Fitting a nanobody to a nucleotidyltransferase domain

This site poses a problem of mixed chemistry. Carboxylates and positive charges sit alongside exposed hydrophobic side chains, so a binder has to cover the greasy parts while giving polar groups something in return for the water they lose. The target is a nucleotidyltransferase domain protein from Lentisphaerae bacterium ADurb.BinA184, and the binder is a nanobody.

Target sequence: MSQMLNERDIQEIVRRIVEVADPERIILFGSYANGTATEDSDVDLLVVTEALVGPREETVRVRRALDPFRVGFDLILCSTEDFEVRRQAKWHIVYEADKTGRLLYDRRGIQPTGAQRVA

Starting nanobody: QVQLVETGGGLVQAGGSLRLSCVASGGTSSIRMVGWFRQAPGKERDFVAGINWKYGSAYYQDSVKGRFTISRDNAKNTVYLQMNSLKPEDTAVYYCKADVLRRDRGYVIYDVWGRGTLVTVSS

A model of the two together, with the target as the first chain:
């Protein structure tokens, strides 16, 4: 891991995950979201999907889509139902990701956090 | 699998202090958030404080802000709850909970709970 991701890489990550998993939402959190990332940092991602019928299979598809980036990913998957419950719960990592992370993608077109545009 | 053991509960006079410990074992690299909850007799289990295992950010219920402090020592796999200025209404069984990432279960978060430790604050 000798390179950090740039904004073009982040947008390509989003496109790839959307293509293989059709998520409701993708949130970047942790060091990449708060600007403290280093060359050794993992990329923390929360991927919210409408339903997690086969989370192992879905995880495999997402991980394969991310292989070309040559960085470590700390990937968390959850269902939309779990996301909506846990985003209200100060005791859950989903709450922290939702409140402090950067929204990279929202299927409904809600403006991503930290950007001034309509998605 | 992650296991949590709470210690430090006991009987204390109002205005006193206690320090609770939650020791984690078994796959602690999978821990994401650790929190303290409490359950008084006849009440629901309520959130008290939480801390991000990796980044150290801390969260508190409004009723304990300024009196309780959550902290972590990852070298000892331990989360602490320092409880100062204790009141009779703080009397409860205190539980440690962890958000655990289960990579073997499709990268989904699961809850793990400790067995609890009783705190009694006498007036």
């Amino acid at each position: 891991m000798s390179q950090m991701l740039n904004e073009r890489d982040i947008q390509e990550i989003v496109r790839r995950i959307v293509e293989v998993a059709d998520p409701e939402r993708i949130i970047l959190f942790g060091s990449y979201a708060n600007g403290t990332a280093t060359e050794d940092s993992d990329v923390d991602l929360l991927v919210v999907t409408e339903a997690l019928v086969g989370p192992r299979e879905e995880t495999v598809r997402v991980r394969r889509a991310l292989d070309p980036f040559r960085v470590g990913f700390d990937l968390i998957l959850c269902s939309t139902e779990d996301f909506e419950v846990r985003r209200q719960a100060k005791w859950h990592i989903v709450y922290e990701a939702d409140k402090t992370g950067r929204l990279l993608y929202d299927r409904r077109g809600i403006q991503p956090t930290g950007a001034q545009r309509v998605a | 699998q992650v296991q949590l053991v709470e210690t430090g509960g006991g009987l204390v006079q109002a205005g006193g202090s206690l320090r609770l410990s939650c020791v984690a074992s078994g796959g602690t690299s999978s821990i994401r958030m650790v929190g303290w909850f409490r359950q008084a007799p006849g009440k629901e289990r309520d959130f008290v404080a939480g801390i991000n295992w990796k980044y150290g950010s801390a969260y508190y219920q409004d009723s304990v802000k300024g009196r309780f402090t959550i902290s972590r020592d990852n070298a000892k796999n331990t989360v602490y709850l320092q409880m100062n200025s204790l009141k009779p209404e703080d009397t409860a069984v205190y539980y440690c909970k962890a958000d655990v990432l289960r990579r073997d279960r499709g990268y989904v978060i699961y809850d793990v709970w400790g067995r609890g430790t009783l705190v009694t604050v006498s007036s």

Every structure and binding change here is a computational prediction, not an observation. Residues are numbered sequentially along each chain, with no antibody numbering scheme.

At the start, the binder's M33, F37 and F47 gather around the target's W91, H92 and I93. CDR2 faces the target's acidic D44 and E96, while CDR3 reaches across I76 toward R56 and T59. Each trial alters the best design so far, called the incumbent, and is compared with it.

1. Introducing L101N into CDR3 keeps the predicted affinity about the same. The leucine rests against the target's I76, whereas asparagine hydrogen-bonds to the backbone of neighboring L75. The binder's R103 also ends up near the target's R63, a like charge. The polar gain may simply offset the lost hydrophobic contact and added repulsion. The starting design remains the incumbent.

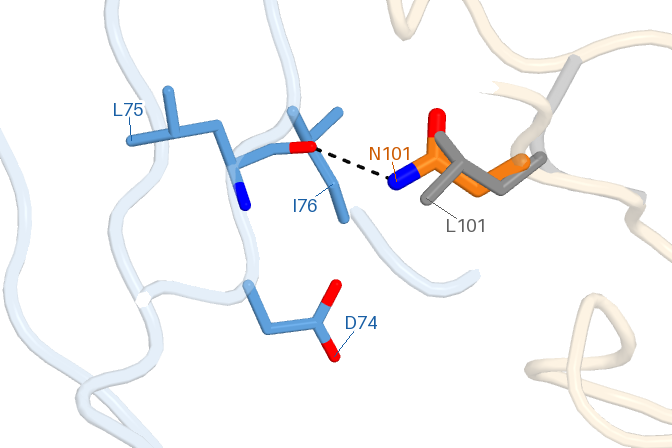
L101N beside the target's D74, L75 and I76, with the old side chain in gray, the new one in orange and target residues in blue. In every panel, a dashed line is a polar contact in that particular model; the text follows the consensus of the predictions, so the two can differ.

2. With R105M and I109L, both in CDR3, predicted binding stays put. Position 105 only grazes the target as either residue. At 109, leucine keeps contact with the target's I76 and I93 but exchanges H92 for R86, and the binder's D99 also stops leaning on H92. This looks like an even trade, and neither change is kept.

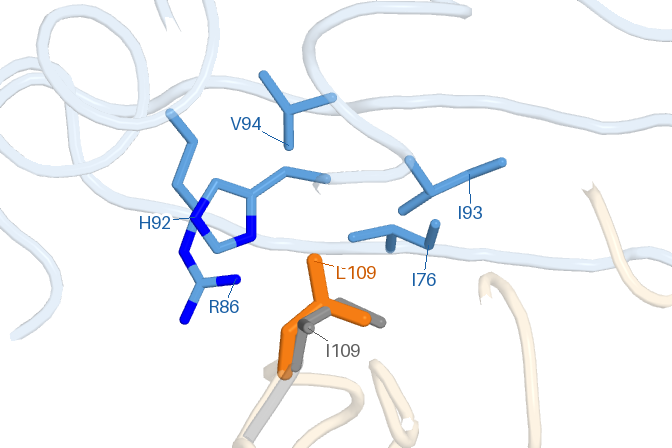
I109L among the target's I76, R86, H92, I93 and V94.

3. For the L101P, R105Y and V108I variant, the computed affinity declines. The new residues at 105 and 108 merely brush the target, as the old ones do. Proline at 101, however, gives up the target's I76, and the binder's Y107 loses its main-chain hydrogen bond with the target's L77. Proline's constrained backbone may reshape CDR3, though its effect is not isolated. The incumbent stands.

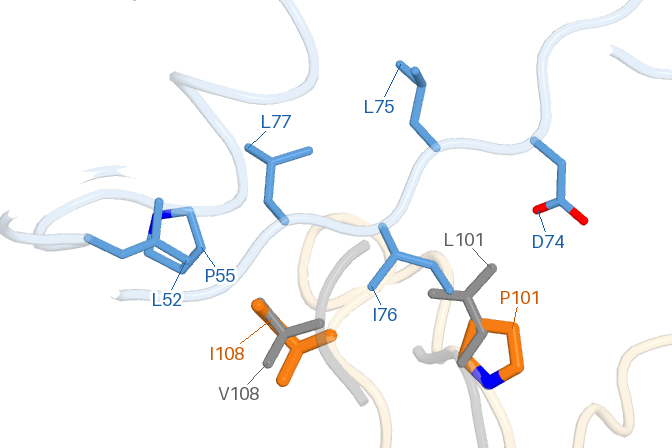
V108I and L101P with the target's L52, P55, D74, L75, I76 and L77.

4. Pairing R32S in CDR1 with V108Y in CDR3 weakens predicted affinity sharply. Serine still touches the target's I93 but cannot replace arginine's salt bridge to D74. Tyrosine at 108 finds no lasting contact, and the binder's D99 loses its hold on the target's H92 and the I93 backbone. The missing charge pair is a plausible cause, but either change could contribute. Both are dropped.

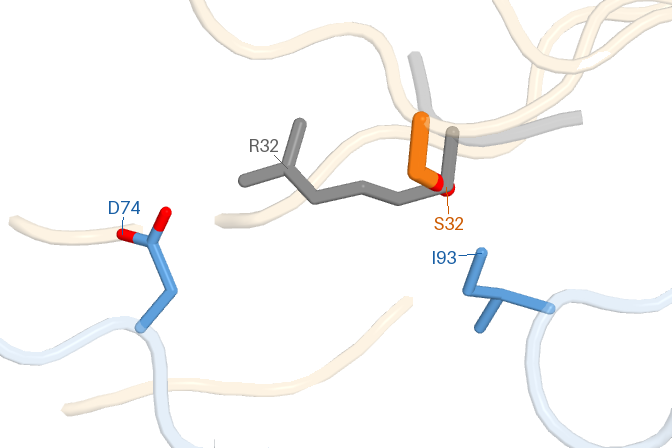
R32S next to the target's D74 and I93.

5. Binding-wise, the R32K and K97R variant is predicted to be improved. Lysine at 32 preserves both the salt bridge to the target's D74 and the contact with I93. At the base of CDR3, K97 only skims the target's W91 and H92, while the longer arginine lies against W91 and hydrogen-bonds to its backbone. The binder's Y60 also gains a backbone hydrogen bond to the target's K90. The new contacts point toward R97, although the changes arrive together. This becomes the incumbent.

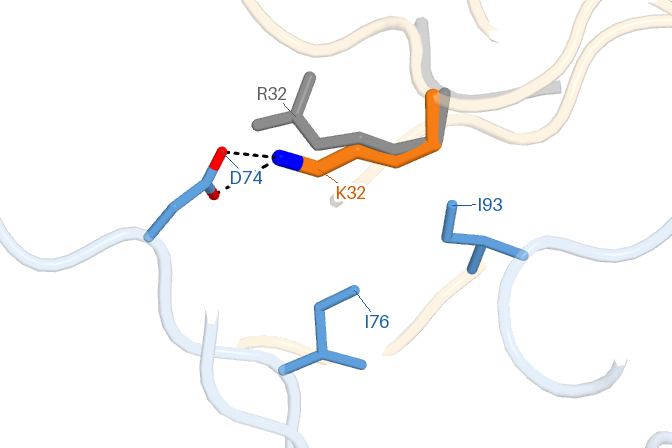
R32K with the target's D74, I76 and I93.

6. As for D99E in CDR3, the binder is expected to bind better. Aspartate already hydrogen-bonds to the backbone of the target's I93. Glutamate keeps that bond, adds one to H92 and nestles against both residues. One extra methylene appears to give the same charge a more useful reach, outweighing the contact that the binder's I109 loses with I93. D99E joins the incumbent.

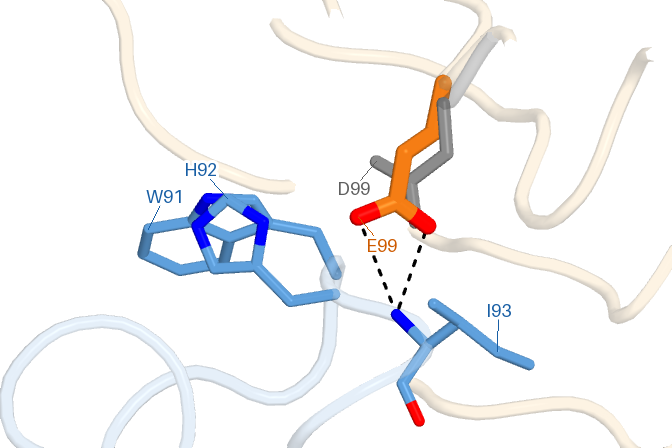
D99E against the target's W91, H92 and I93.

7. Introducing the reversal R97K lowers the predicted affinity. In the incumbent, arginine hydrogen-bonds to the target's H92 and the W91 backbone, and lysine scarcely reaches either. A new salt bridge from the binder's E99 to the target's R86 does not make up the difference. Since both side chains are positive, arginine's advantage probably lies in its length and its broad, hydrogen-bonding guanidinium group. R97 stays.

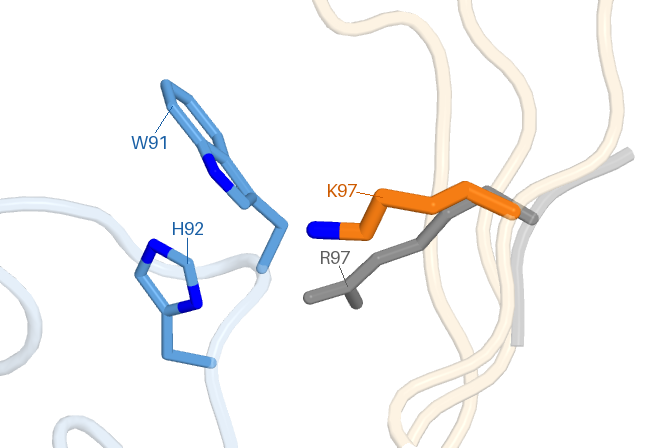
R97K beside the target's W91 and H92.

8. With S57K and Y59L in CDR2 and I109T in CDR3, modelled binding stays level. Both CDR2 changes give up hydrogen bonds to the target's E96, though leucine still covers K90 and Y95. Threonine at 109 swaps contact with the target's I76 for a hydrogen bond to R86, and the binder's E99 loses its bond to H92. The contacts do not explain why so much loss costs so little. The incumbent is unchanged.

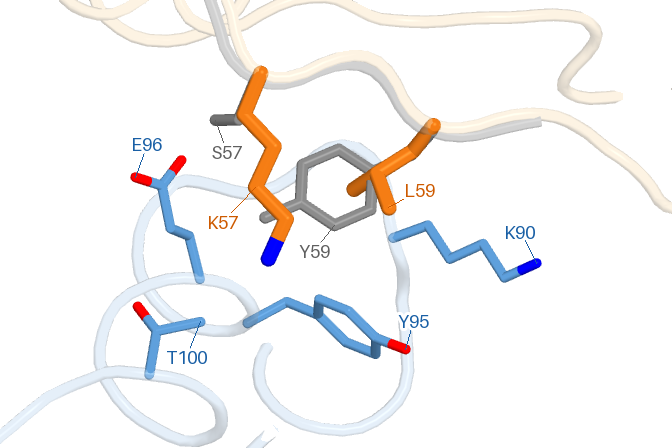
Y59L and S57K with the target's K90, Y95, E96 and T100.

9. For the R97K and D104G variant, predicted affinity falls. Position 104, in CDR3, only brushes the target's R56 before and after. Lysine at 97 again forfeits the hydrogen bonds to the target's W91 and H92, and the binder's E99 again pairs with R86. The reversal alone is enough to hurt in trial 7, so it likely accounts for this result too. Neither change is kept.

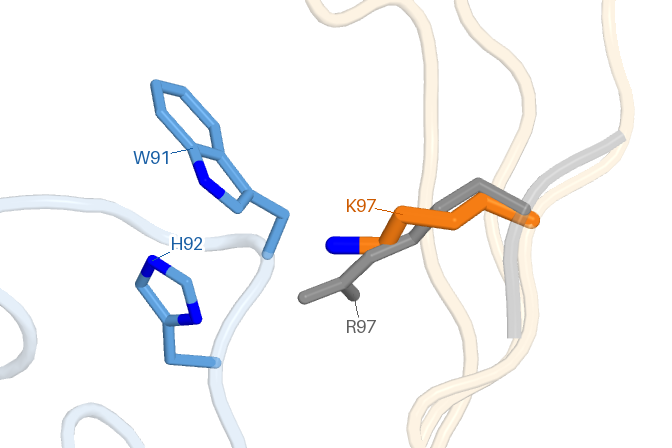
R97K and the target's W91 and H92.

10. Combining N52Y in CDR2 with G106V in CDR3 weakens the computed affinity. Tyrosine touches the target's I93 and E96 but lacks asparagine's hydrogen bond to E96. Valine leans on the target's R56, while glycine's backbone bond to T59 disappears. Nearby, the binder's Y55 loses its hydrogen bond to D44, and K32 and Y59 slip off I76 and E96 respectively. Added bulk may disturb a close polar fit at either position. The incumbent stands.

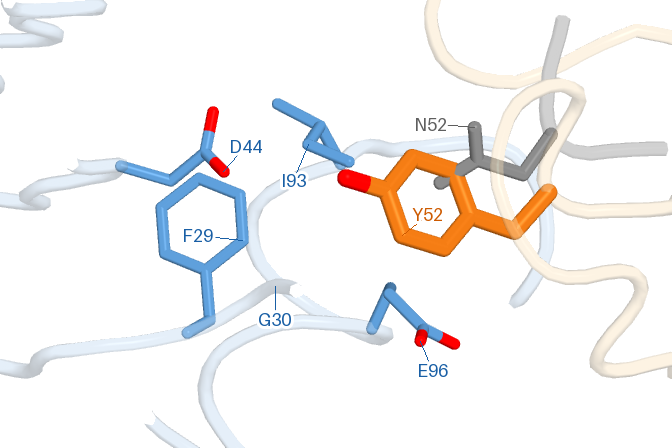
N52Y among the target's F29, G30, D44, I93 and E96.

11. Binding-wise, the W53R variant is unchanged in the prediction. Although it sits in CDR2, neither side chain holds a contact with the target, which likely explains why such a drastic swap matters little. A new backbone hydrogen bond from the binder's I109 to the target's R86 brings no clear benefit. W53 stays.

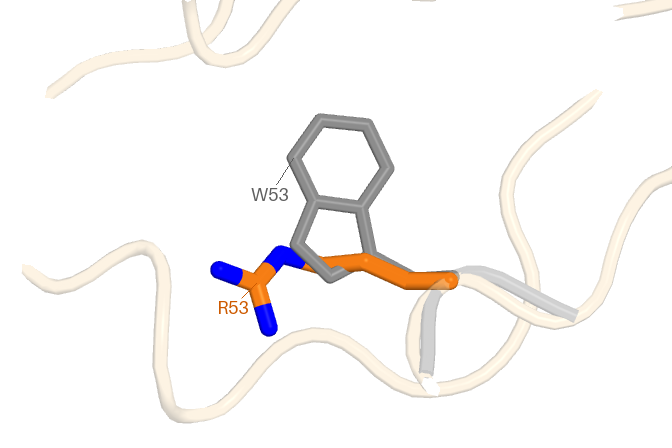
W53R, with no target residue close enough to be drawn.

12. As for L101N, R102D and I109L, all in CDR3, the binder ends up with better predicted binding. Isoleucine at 109 touches only the target's I76, while leucine also reaches I93 and R86 and makes a backbone hydrogen bond to R86. The binder's E99 now forms a salt bridge with R86, though R97 comes near that like charge. Further along, the binder's R103 gains a backbone bond to R56, as G106 lets go of T59 and Y107 of R63 and L75. Position 101 has only glancing contact and 102 has no lasting partner, so their part may be indirect. L101N and I109L each appear in earlier ties, and no single change can take the credit. All three enter the incumbent.

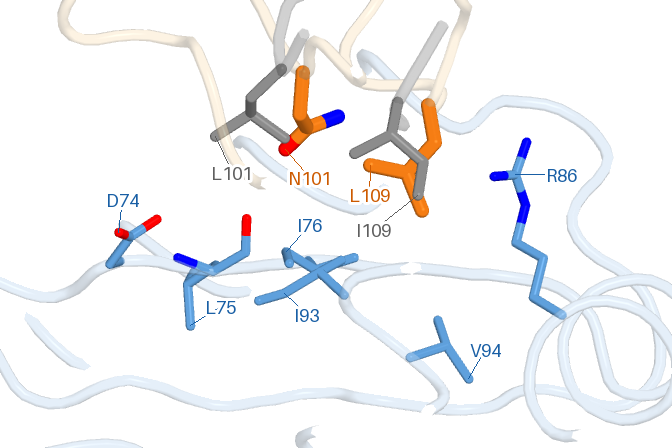
I109L and L101N with the target's D74, L75, I76, R86, I93 and V94.

13. Introducing K54I, R97S and E99I greatly lowers the predicted affinity. In CDR2, K54 forms salt bridges with the target's D42, D44 and D74, all of which isoleucine abandons. Serine at 97 falls out of contact. Isoleucine at 99 touches the target's W91 and H92 but loses glutamate's hydrogen bonds and its pairing with R86. The binder's Y55 also leaves S31, and M33 leaves W91. Stripping polar partners from two regions at once probably explains the size of the drop. None is kept.

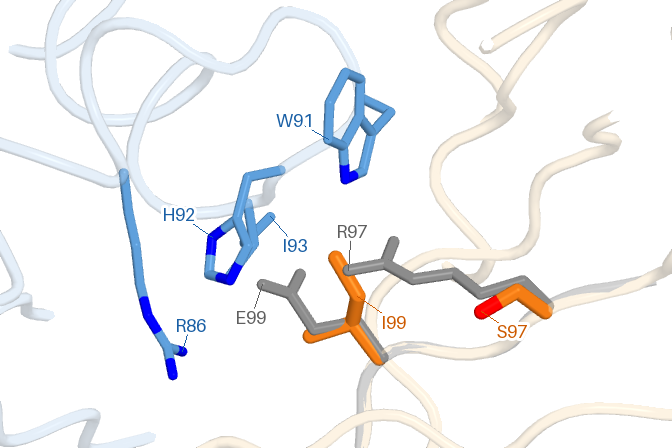
E99I and R97S with the target's R86, W91, H92 and I93.

14. With Y59L and E99R, predicted binding goes down steeply. The modelled complex is too uncertain for new contacts to be read. In the incumbent, Y59 lies along the target's K90, Y95 and E96, and E99 pairs with R86. Y59L is tolerated in the company of other changes in trial 8, so suspicion falls on E99R, which would bring a positive charge toward R86. Both are dropped.

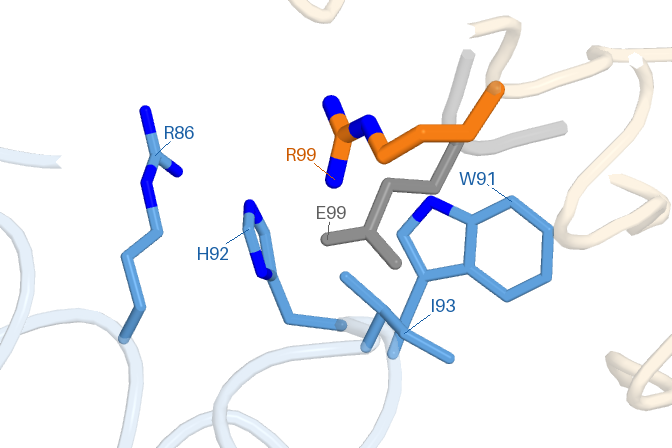
E99R with the target's R86, W91, H92 and I93.

15. For the Y55D, E99T and L109F variant, the expected affinity declines severely, again with no trustworthy binding arrangement. The binder's Y55 normally covers the target's G30 and S31 and hydrogen-bonds to D44, so aspartate would put acid beside acid. Threonine at 99 lacks glutamate's charge and reach, and phenylalanine may crowd leucine's place among the target's I76, R86 and I93. These possibilities cannot be separated. The incumbent stands.

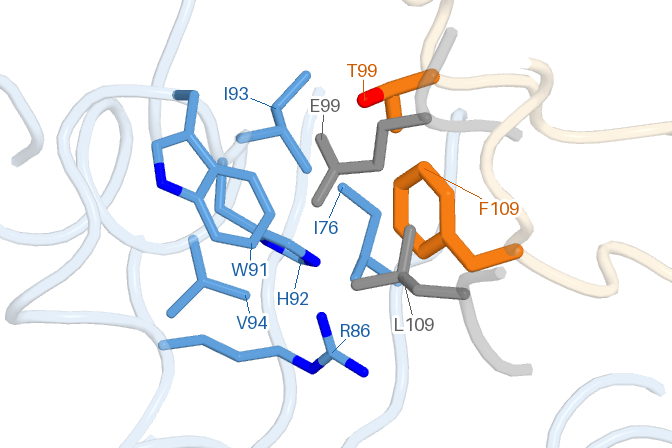
L109F and E99T with the target's I76, R86, W91, H92, I93 and V94.

16. Together, E99I, R103N and G106A weaken the predicted affinity. Isoleucine again offers the target's W91 and H92 only nonpolar contact in place of glutamate's bonds. The changes at 103 and 106 both give up backbone hydrogen bonds to the target's R56, and the binder's F47 and Y60 disengage from K90. The drop is milder than in trial 13, which hints that losing K54 or R97 adds to the damage there. These changes are not kept.

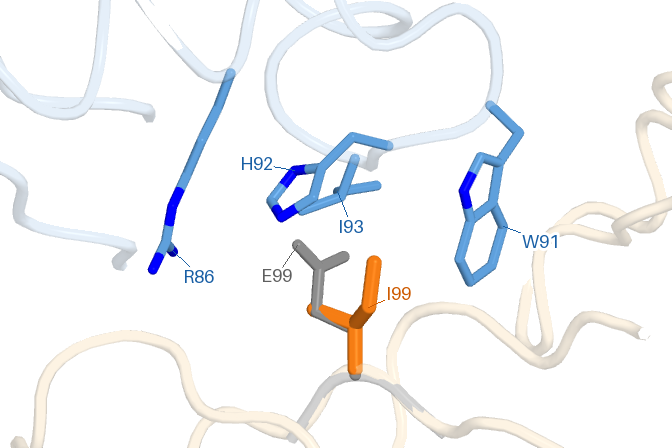
E99I beside the target's R86, W91, H92 and I93.

The best design overall comes from trial 12 and carries R32K, K97R, D99E, L101N, R102D and I109L. It is predicted to bind far better than the start, with a confidently modelled interface.

Final nanobody: QVQLVETGGGLVQAGGSLRLSCVASGGTSSIKMVGWFRQAPGKERDFVAGINWKYGSAYYQDSVKGRFTISRDNAKNTVYLQMNSLKPEDTAVYYCRAEVNDRDRGYVLYDVWGRGTLVTVSS

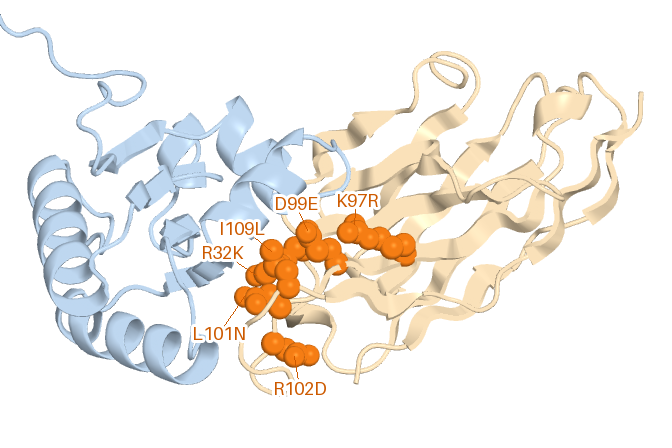
The whole final complex, with the target in pale blue, the binder in pale orange and side chains that differ from the start as orange spheres.

So what does this target want? The predictions favor long, polar side chains at its W91, H92 and I93 patch. Arginine beats lysine at binder position 97, and glutamate beats aspartate at 99, the two preferences established by single changes. The binder's M33, F37 and F47 supply hydrophobic cover, though they go untested, and leucine at 109 fits among the target's I76, R86 and I93.

On the acidic side, the favored designs keep positive residues at binder positions 32 and 54, facing the target's D74 and, for 54, also D42 and D44. They retain Y55 and N52 as hydrogen-bond partners for the target's D44 and E96, and glycine at 106, where the CDR3 backbone meets R56. Positions 53, 57, 59 and 105 look more forgiving, and 101 accepts leucine or asparagine.

The predictions argue against shortening 97 and against removing or reversing the charge at 99. With less certainty, since these changes come in groups, they also disfavor losing the positive charge at 32 or 54, an acid at 55, proline at 101, and extra bulk at 52, 106 or 108.